User: A glutamine near the end of the Nitunavirus tail assembly chaperone sits amid hydrogen bonds from a designed nanobody. How does that nanobody meet its target?

Target: MSEEFIPLEDFEQEKTPEQREVEERQKQKKAIDRIVRGVNDVFEKNYKYEDLGWDFTVKIKMPNAIERGRIHATATRYLGGLFDFSNEYHRIVYTTLATLEVCGIDVPEELKAENLYHLDVAYKIGEDFIEWTQTFRV

Starting binder: QLQLVESGGGLVQAGGSMRLSCAASGFNKKESLGWHRQAPGKQRELVAKIIGWMVFYDDSVKGRFTISRDNTKNTVYLQMNSLKVEDTAVYYCAASNFRRRDGPIYWGQGTQVTVSS

Co-folded model of the target and the binder:
Amino acid sequence: MSEEFIPLEDFEQEKTPEQREVEERQKQKKAIDRIVRGVNDVFEKNYKYEDLGWDFTVKIKMPNAIERGRIHATATRYLGGLFDFSNEYHRIVYTTLATLEVCGIDVPEELKAENLYHLDVAYKIGEDFIEWTQTFRV
Amino acid sequence: QLQLVESGGGLVQAGGSMRLSCAASGFNKKESLGWHRQAPGKQRELVAKIIGWMVFYDDSVKGRFTISRDNTKNTVYLQMNSLKVEDTAVYYCAASNFRRRDGPIYWGQGTQVTVSS
């Protein structure tokens, strides 16, 4: 009946009941704060890739309805009209690159779609941005 | 641990509408959420999926079904309009971690949707 898969996390240590309760309260406070503040905020995160010699900051404004449409159109253009037939990895990669084009602020030259060769970098940025947007009322 | 509980299924006439809900407990904002369905004798198939604000639909339901998500309630919805007898199936809420492409899919218990002519 309750045979559910455990959540997949980077953190593997077992937690006491007290630790779980503290974490839940912290998550709740963060969720409330992000809902109240995040509507008018900009996503901002630093990325460092020592193997590539990259150290940059990504800034993305929250896309509005029109911008979300432009992002989808741009991602579809990147994929030659085949966005709906691409796998989830590529959808996230090219939506991220399109998001940077439409809503990015001072986007590093390396992250522009015509210059990026390491798609996993765009994928990671996409994961982080998606997680950030999910702190807001959608 | 993640748990998925569906509700909202039942009997509806063709051409009618129905809204399914899926309450996700243990959700940590890293999951893509979606709906699959399985008709008798058929394979379970994707109906709709939501990741952030990105939505994906099977072609058979585009324009008729709408997936949405309320992150404050950890709930995903499937609004089904213009229902057809062919939509009759058990509908399953599903979750997977979008940060782990090869990770497992977590399933709810399912809710029966029956569309009568």

Advisor: That is target Gln134, met by the binder's CDR1, CDR2 and framework. CDR3 faces the target's acidic Glu127, Asp128 and Glu131. Numbering runs sequentially along each chain, not by an antibody scheme. All structures and outcomes here are computed, not measured.

User: What does the first round, F27Y/K29P, do?

Advisor: Binder Phe27 has no steady contact, while Lys29 hydrogen-bonds to target Gln134. The pair is expected to enhance affinity greatly and becomes the template, the design that further swaps build on. The pose shifts: Tyr27 hydrogen-bonds to the target backbone at Gln134 and Thr135, and Pro29 rests against both residues and Glu131. Proline may stiffen the loop favorably, though neither swap is isolated.

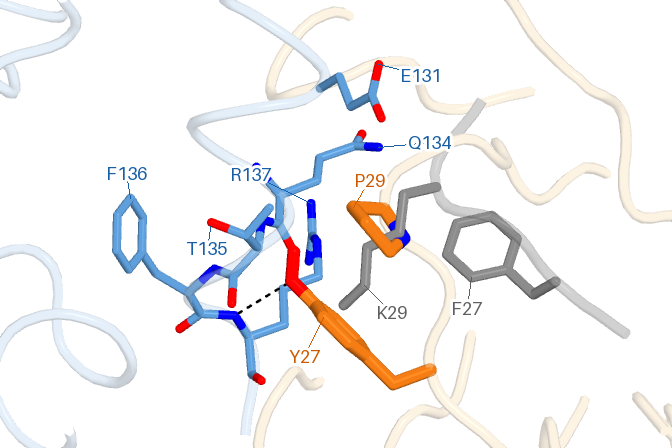
K29P and F27Y beside target Glu131, Gln134 and Thr135, with old side chains gray, new ones orange and target residues blue. Dashes in these pictures mark polar contacts in a single prediction; the text counts only contacts that most of the models share.

User: What about M54T/R99K?

Advisor: Binder Met54 lies against target Arg91, Ile92 and Thr95, and binder Arg99 forms salt bridges with the acidic patch. The variant is far less likely to bind, by the model, so the template stays. No reliable pose emerges. Lysine keeps the charge but may not span the acids as arginine does, and threonine may be too short.

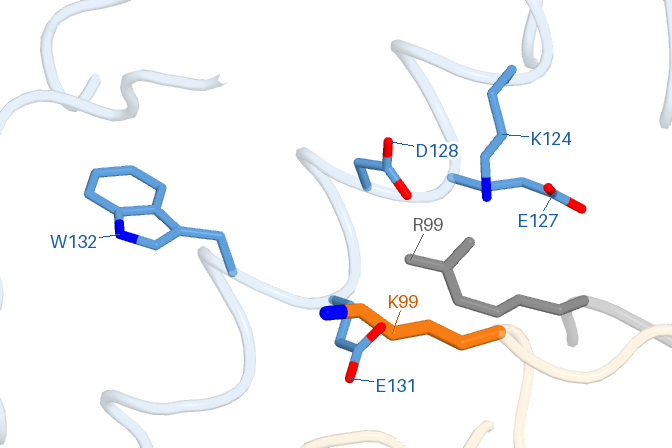
R99K overlaid on the template's pose, near target Glu127, Asp128 and Glu131.

User: And F56Y/R99Q?

Advisor: Binder Phe56 leans on target Glu88 and Arg91, while Arg99 pairs with the acids. These swaps are expected to hurt badly and are dropped. The binder cannot be placed with confidence, perhaps because neutral glutamine cannot form salt bridges.

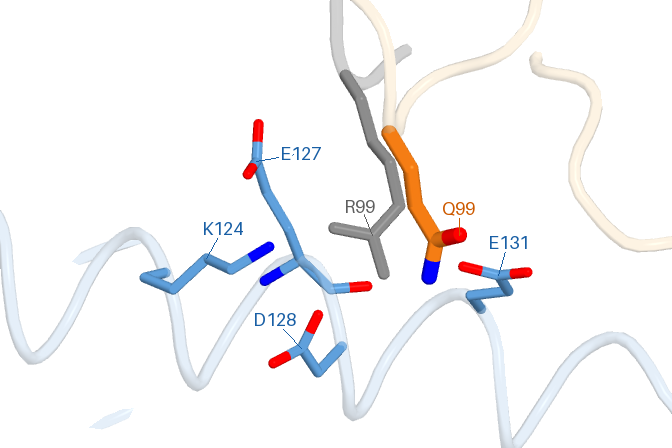
R99Q overlaid on the template's pose, near target Glu127, Asp128 and Glu131.

User: How does F56Y/R99Y compare?

Advisor: It replaces the same ring and salt-bridging arginine, and it underperforms the template severely in silico. Its pose is uncertain, but lost charge is again a plausible cause.

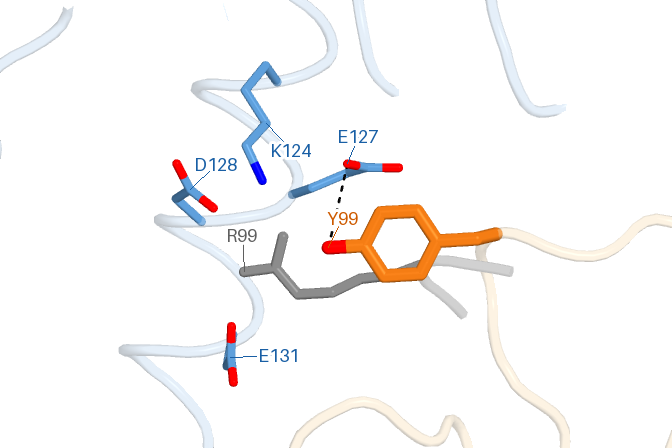
R99Y beside target Lys124, Glu127, Asp128 and Glu131.

User: What happens with P29K/M54T?

Advisor: Binder Pro29 sits against the target's Gln134 helix, and Met54 against its Ile92 helix. The pair is expected to reduce affinity sharply and is not kept. With no dependable structure, a looser loop and lost nonpolar contact are only guesses.

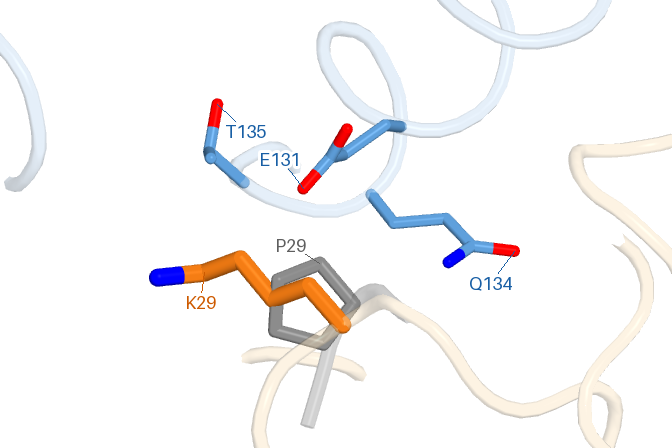
P29K beside target Glu131, Gln134 and Thr135.

User: And P29T/W53D?

Advisor: Alongside that proline, this replaces binder Trp53, which touches target Met62, Pro63, Arg68 and Thr133. By the model, binding is much less likely, and the template stands. No convincing pose appears; a small, charged aspartate probably covers that surface poorly.

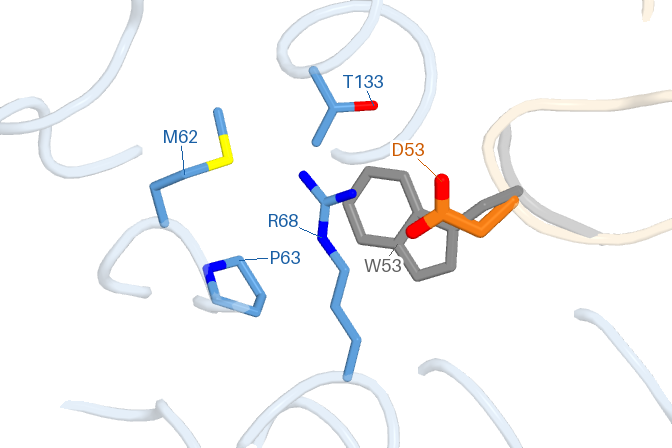
W53D overlaid on the template's pose, near target Met62, Pro63 and Arg68.

User: What of W53P/F56L?

Advisor: Binder Trp53 occupies that same patch, and Phe56 meets target Glu88 and Arg91. Replacing both is expected to hurt greatly, so both stay. The placement is unresolved, possibly because the smaller side chains offer too little surface.

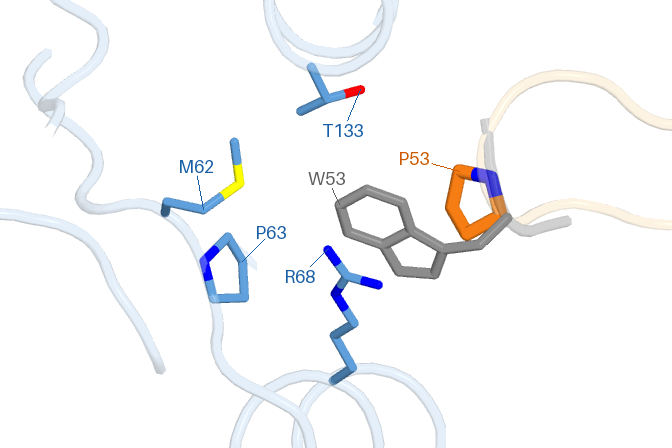
W53P overlaid on the template's pose, near target Pro63, Arg68 and Thr133.

User: How does Y27F/E31Y fare?

Advisor: Binder Tyr27 hydrogen-bonds to the target backbone, and Glu31 bonds through its own backbone to target Gln134. Predicted affinity is about unchanged, and the template is retained. Phe27 only grazes Gln134, while Tyr31 keeps the backbone bond. The hydroxyl at 27 may be dispensable, unless the swaps offset each other.

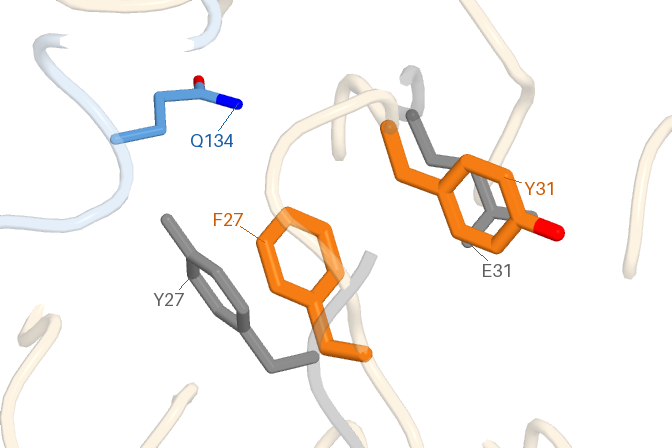
Y27F and E31Y near target Gln134, with the old binder overlaid on the new pose.

User: What about F98W/R99N?

Advisor: Binder Phe98 rests on target Glu127, Ile130 and Glu131, beside Arg99's salt bridges. The variant underperforms heavily in silico and is set aside. There is no trustworthy pose; added bulk, lost charge or both could be responsible.

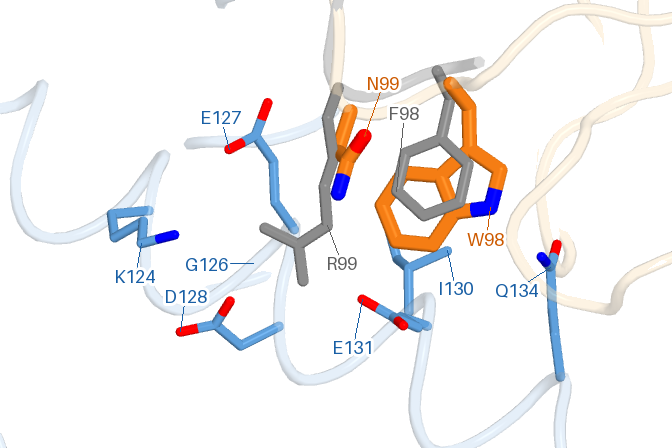
F98W and R99N overlaid on the template's pose, near target Glu127, Ile130 and Glu131.

User: And I51R/F56S?

Advisor: Binder Ile51 touches target Glu88 and Ile130, and Phe56 touches target Glu88 and Arg91. The swaps are expected to reduce affinity steeply and are discarded. No clear pose forms, perhaps because polar side chains replace nonpolar packing.

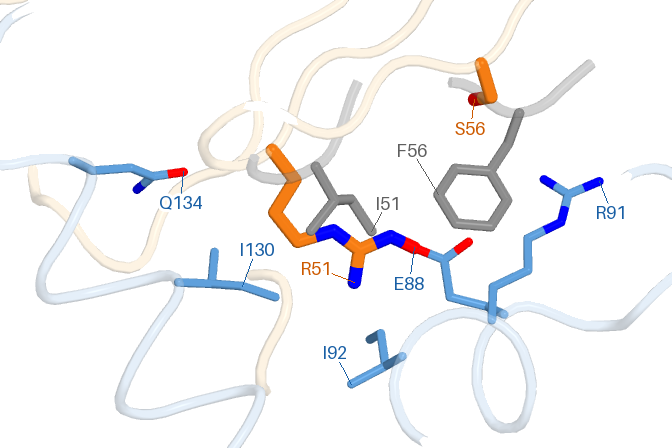
I51R and F56S beside target Glu88, Arg91 and Ile130.

User: What does Y27F/E31L do?

Advisor: Binder Tyr27 contacts target Gln134, Thr135 and Arg137, and Glu31 has its backbone bond to Gln134. This pair is expected to help and becomes the template. Phe27 lies against Thr135, Leu31 keeps the bond, and binder Lys30 gains a salt bridge to target Glu131. Only position 31 differs from Y27F/E31Y, so leucine appears to suit it better than tyrosine, possibly by changing how the loop sits.

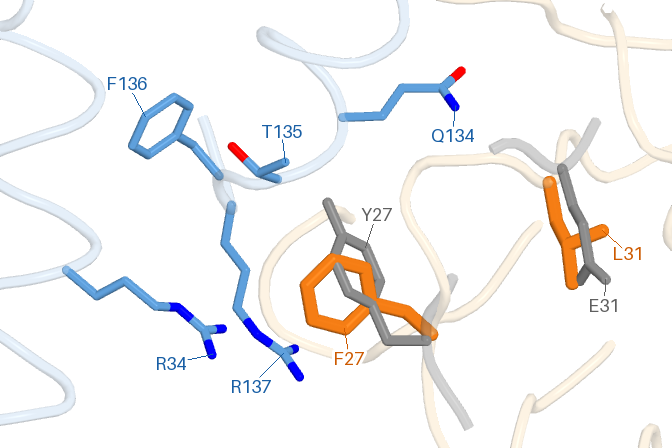
Y27F and E31L beside target Gln134, Thr135 and Arg137.

User: How about L31I/F98N?

Advisor: Binder Leu31 bonds through its backbone to target Gln134, and Phe98 covers target Ile130 and neighboring glutamates. The variant is far less likely to bind, by the model, and is not adopted. Its pose is undetermined. Losing the ring may cost packing, or isoleucine's branching may strain the loop.

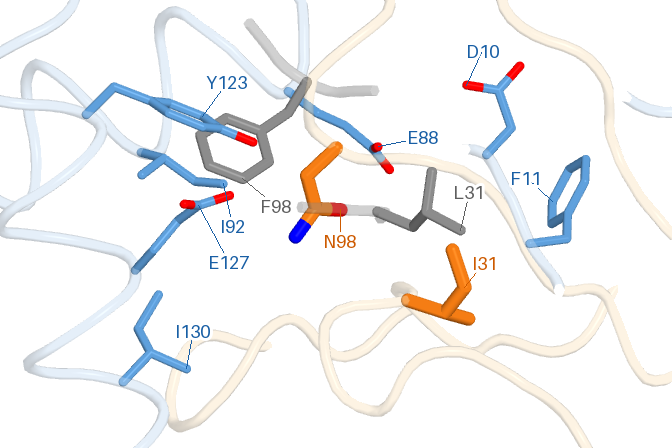
F98N and L31I with target Tyr123, Glu127 and Ile130.

User: What does F56Y/R99Y do on this template?

Advisor: Binder Phe56 still meets target Glu88 and Arg91, and Arg99 the acidic patch. The pair is expected to hurt severely and is left behind. Tyr56 keeps only Arg91, while Tyr99 touches target Glu127 without salt bridges. Binder Lys30 loses its bridge too, so weaker charge pairing is a likely cause.

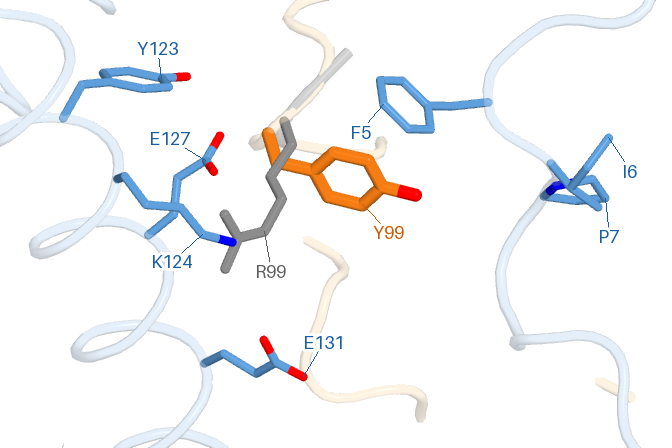
R99Y beside target Lys124, Glu127 and Glu131.

User: And S32Y/W53L?

Advisor: Binder Ser32 has no steady contact, while Trp53 now touches target Pro63, Arg68, Phe129 and Thr133. The variant underperforms the template by a wide margin in silico. Tyr32 gains a hydrogen bond to target Glu88, but binder Phe56 loses that residue and Leu53 misses Arg68. Leucine may be too small, or tyrosine may disturb its neighbors.

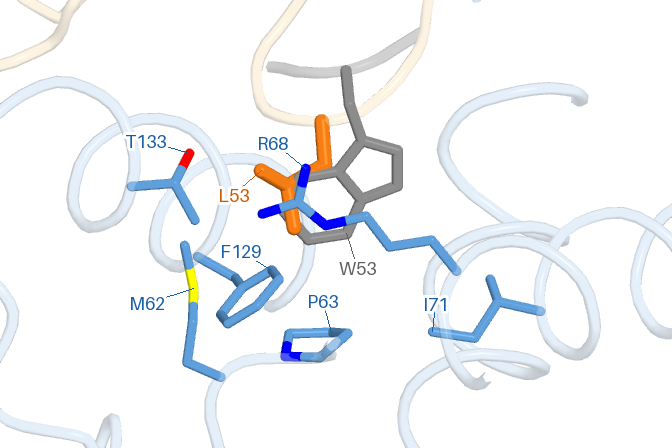
W53L beside target Pro63, Arg68, Phe129 and Thr133.

User: What about P29R/F56Y?

Advisor: Binder Pro29 fits against target Glu131, Gln134 and Thr135, and Phe56 against target Glu88 and Arg91. The swaps are expected to reduce affinity greatly, so the template holds. Arg29 keeps the backbone bond to Gln134 but no longer presses against it, Tyr56 loses Glu88, and binder Lys30's salt bridge disappears. Either swap could be loosening the fit.

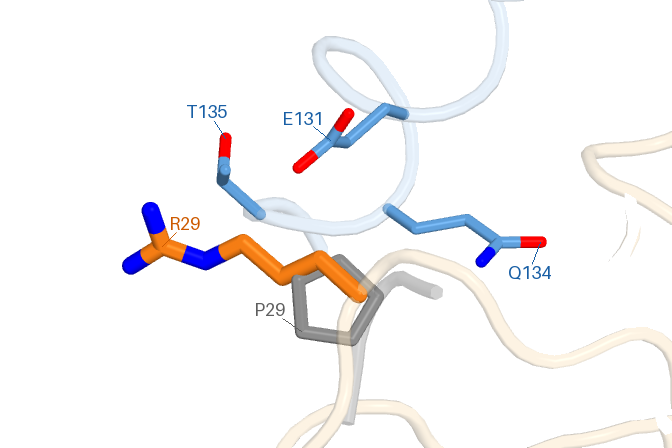
P29R beside target Glu131, Gln134 and Thr135.

User: How does I51K/F98S fare?

Advisor: Binder Ile51 and Phe98 both touch target Ile130. By the model, the variant is much less likely to bind, and it is dropped. No firm placement results, plausibly because Ile130 loses its nonpolar partners.

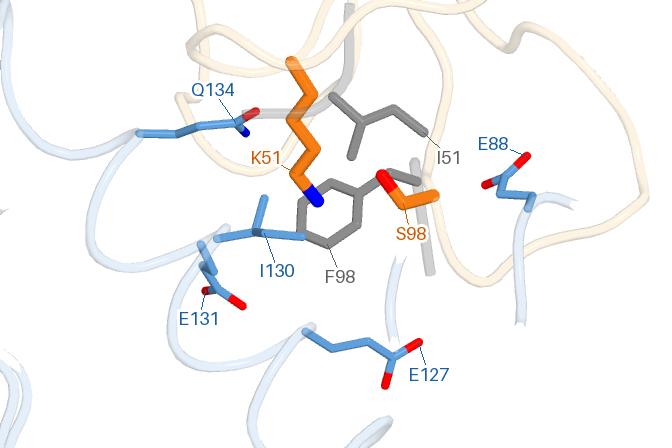
F98S and I51K overlaid on the template's pose, near target Glu127, Ile130 and Glu131.

User: And P29T/K49N?

Advisor: Binder Pro29 lies on the target's Gln134 helix, and Lys49 forms a salt bridge with target Glu88. This round is expected to hurt substantially, leaving the template in place. The pose is too uncertain to read, though lost rigidity and lost charge are both candidates.

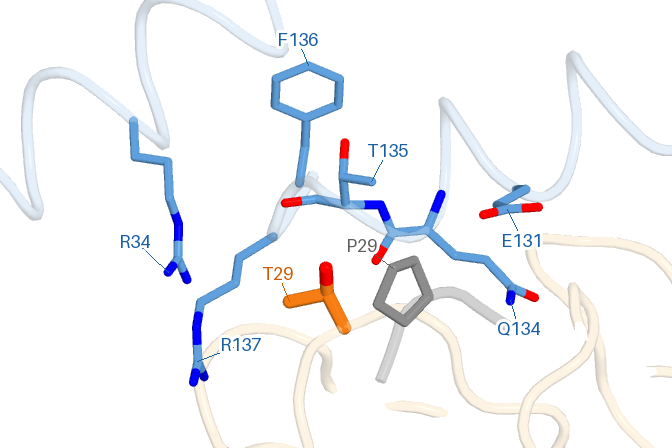
P29T overlaid on the template's pose, near target Glu131, Gln134 and Thr135.

User: What happens with F27L/M54L?

Advisor: Binder Phe27 touches target Thr135, and Met54 touches target Arg91, Ile92 and Thr95. The variant outperforms the template in silico and replaces it. Leu27 only brushes target Arg137, while Leu54 trades Arg91 for target Phe83 and keeps the others. Leucine may fit that largely nonpolar patch better, but neither swap can be credited alone.

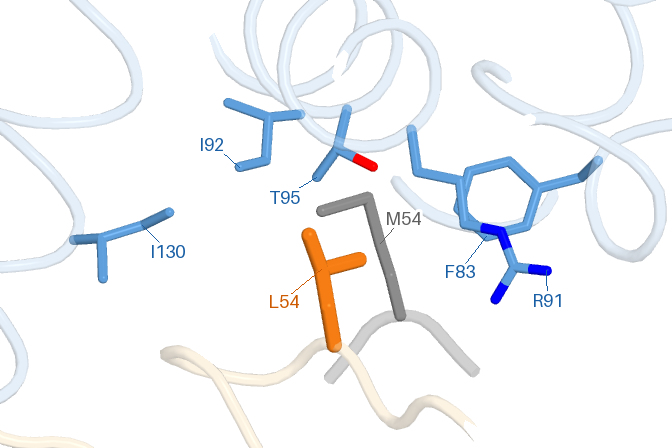
M54L beside target Phe83, Arg91, Ile92 and Thr95.

User: Which design ranks highest, and what does this target want?

Advisor: The best carries F27L/K29P/E31L/M54L relative to the start, which it far outperforms in silico.

Best design: QLQLVESGGGLVQAGGSMRLSCAASGLNPKLSLGWHRQAPGKQRELVAKIIGWLVFYDDSVKGRFTISRDNTKNTVYLQMNSLKVEDTAVYYCAASNFRRRDGPIYWGQGTQVTVSS

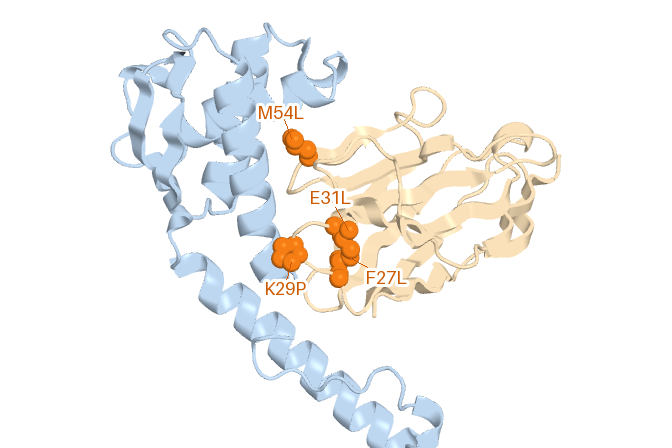
The whole complex, with the target pale blue, the binder pale orange and side chains that differ from the start as orange spheres.

The predictions favor a CDR1 that offers backbone hydrogen bonds to target Gln134, with proline at binder position 29 and leucine at 31; position 27 is more tolerant. They favor positive charges facing the target's acids: binder Arg99 at Glu127, Asp128 and Glu131, binder Lys30 at Glu131, and binder Lys49 at Glu88.

Nonpolar side chains carry much of the rest. Binder Trp53 spreads across target Pro63, Arg68 and Phe129, binder Leu54 meets target Phe83 and Ile92, binder Phe56 lies along target Glu88 and Arg91, and binder Ile51 and Phe98 cover target Ile130.

The predictions disfavor replacing binder Pro29, Trp53, Phe56 or Arg99, even with close relatives at 56 and 99, and putting polar residues at 51, 54 or 98. Because every round pairs its swaps, these preferences for single positions remain inferences.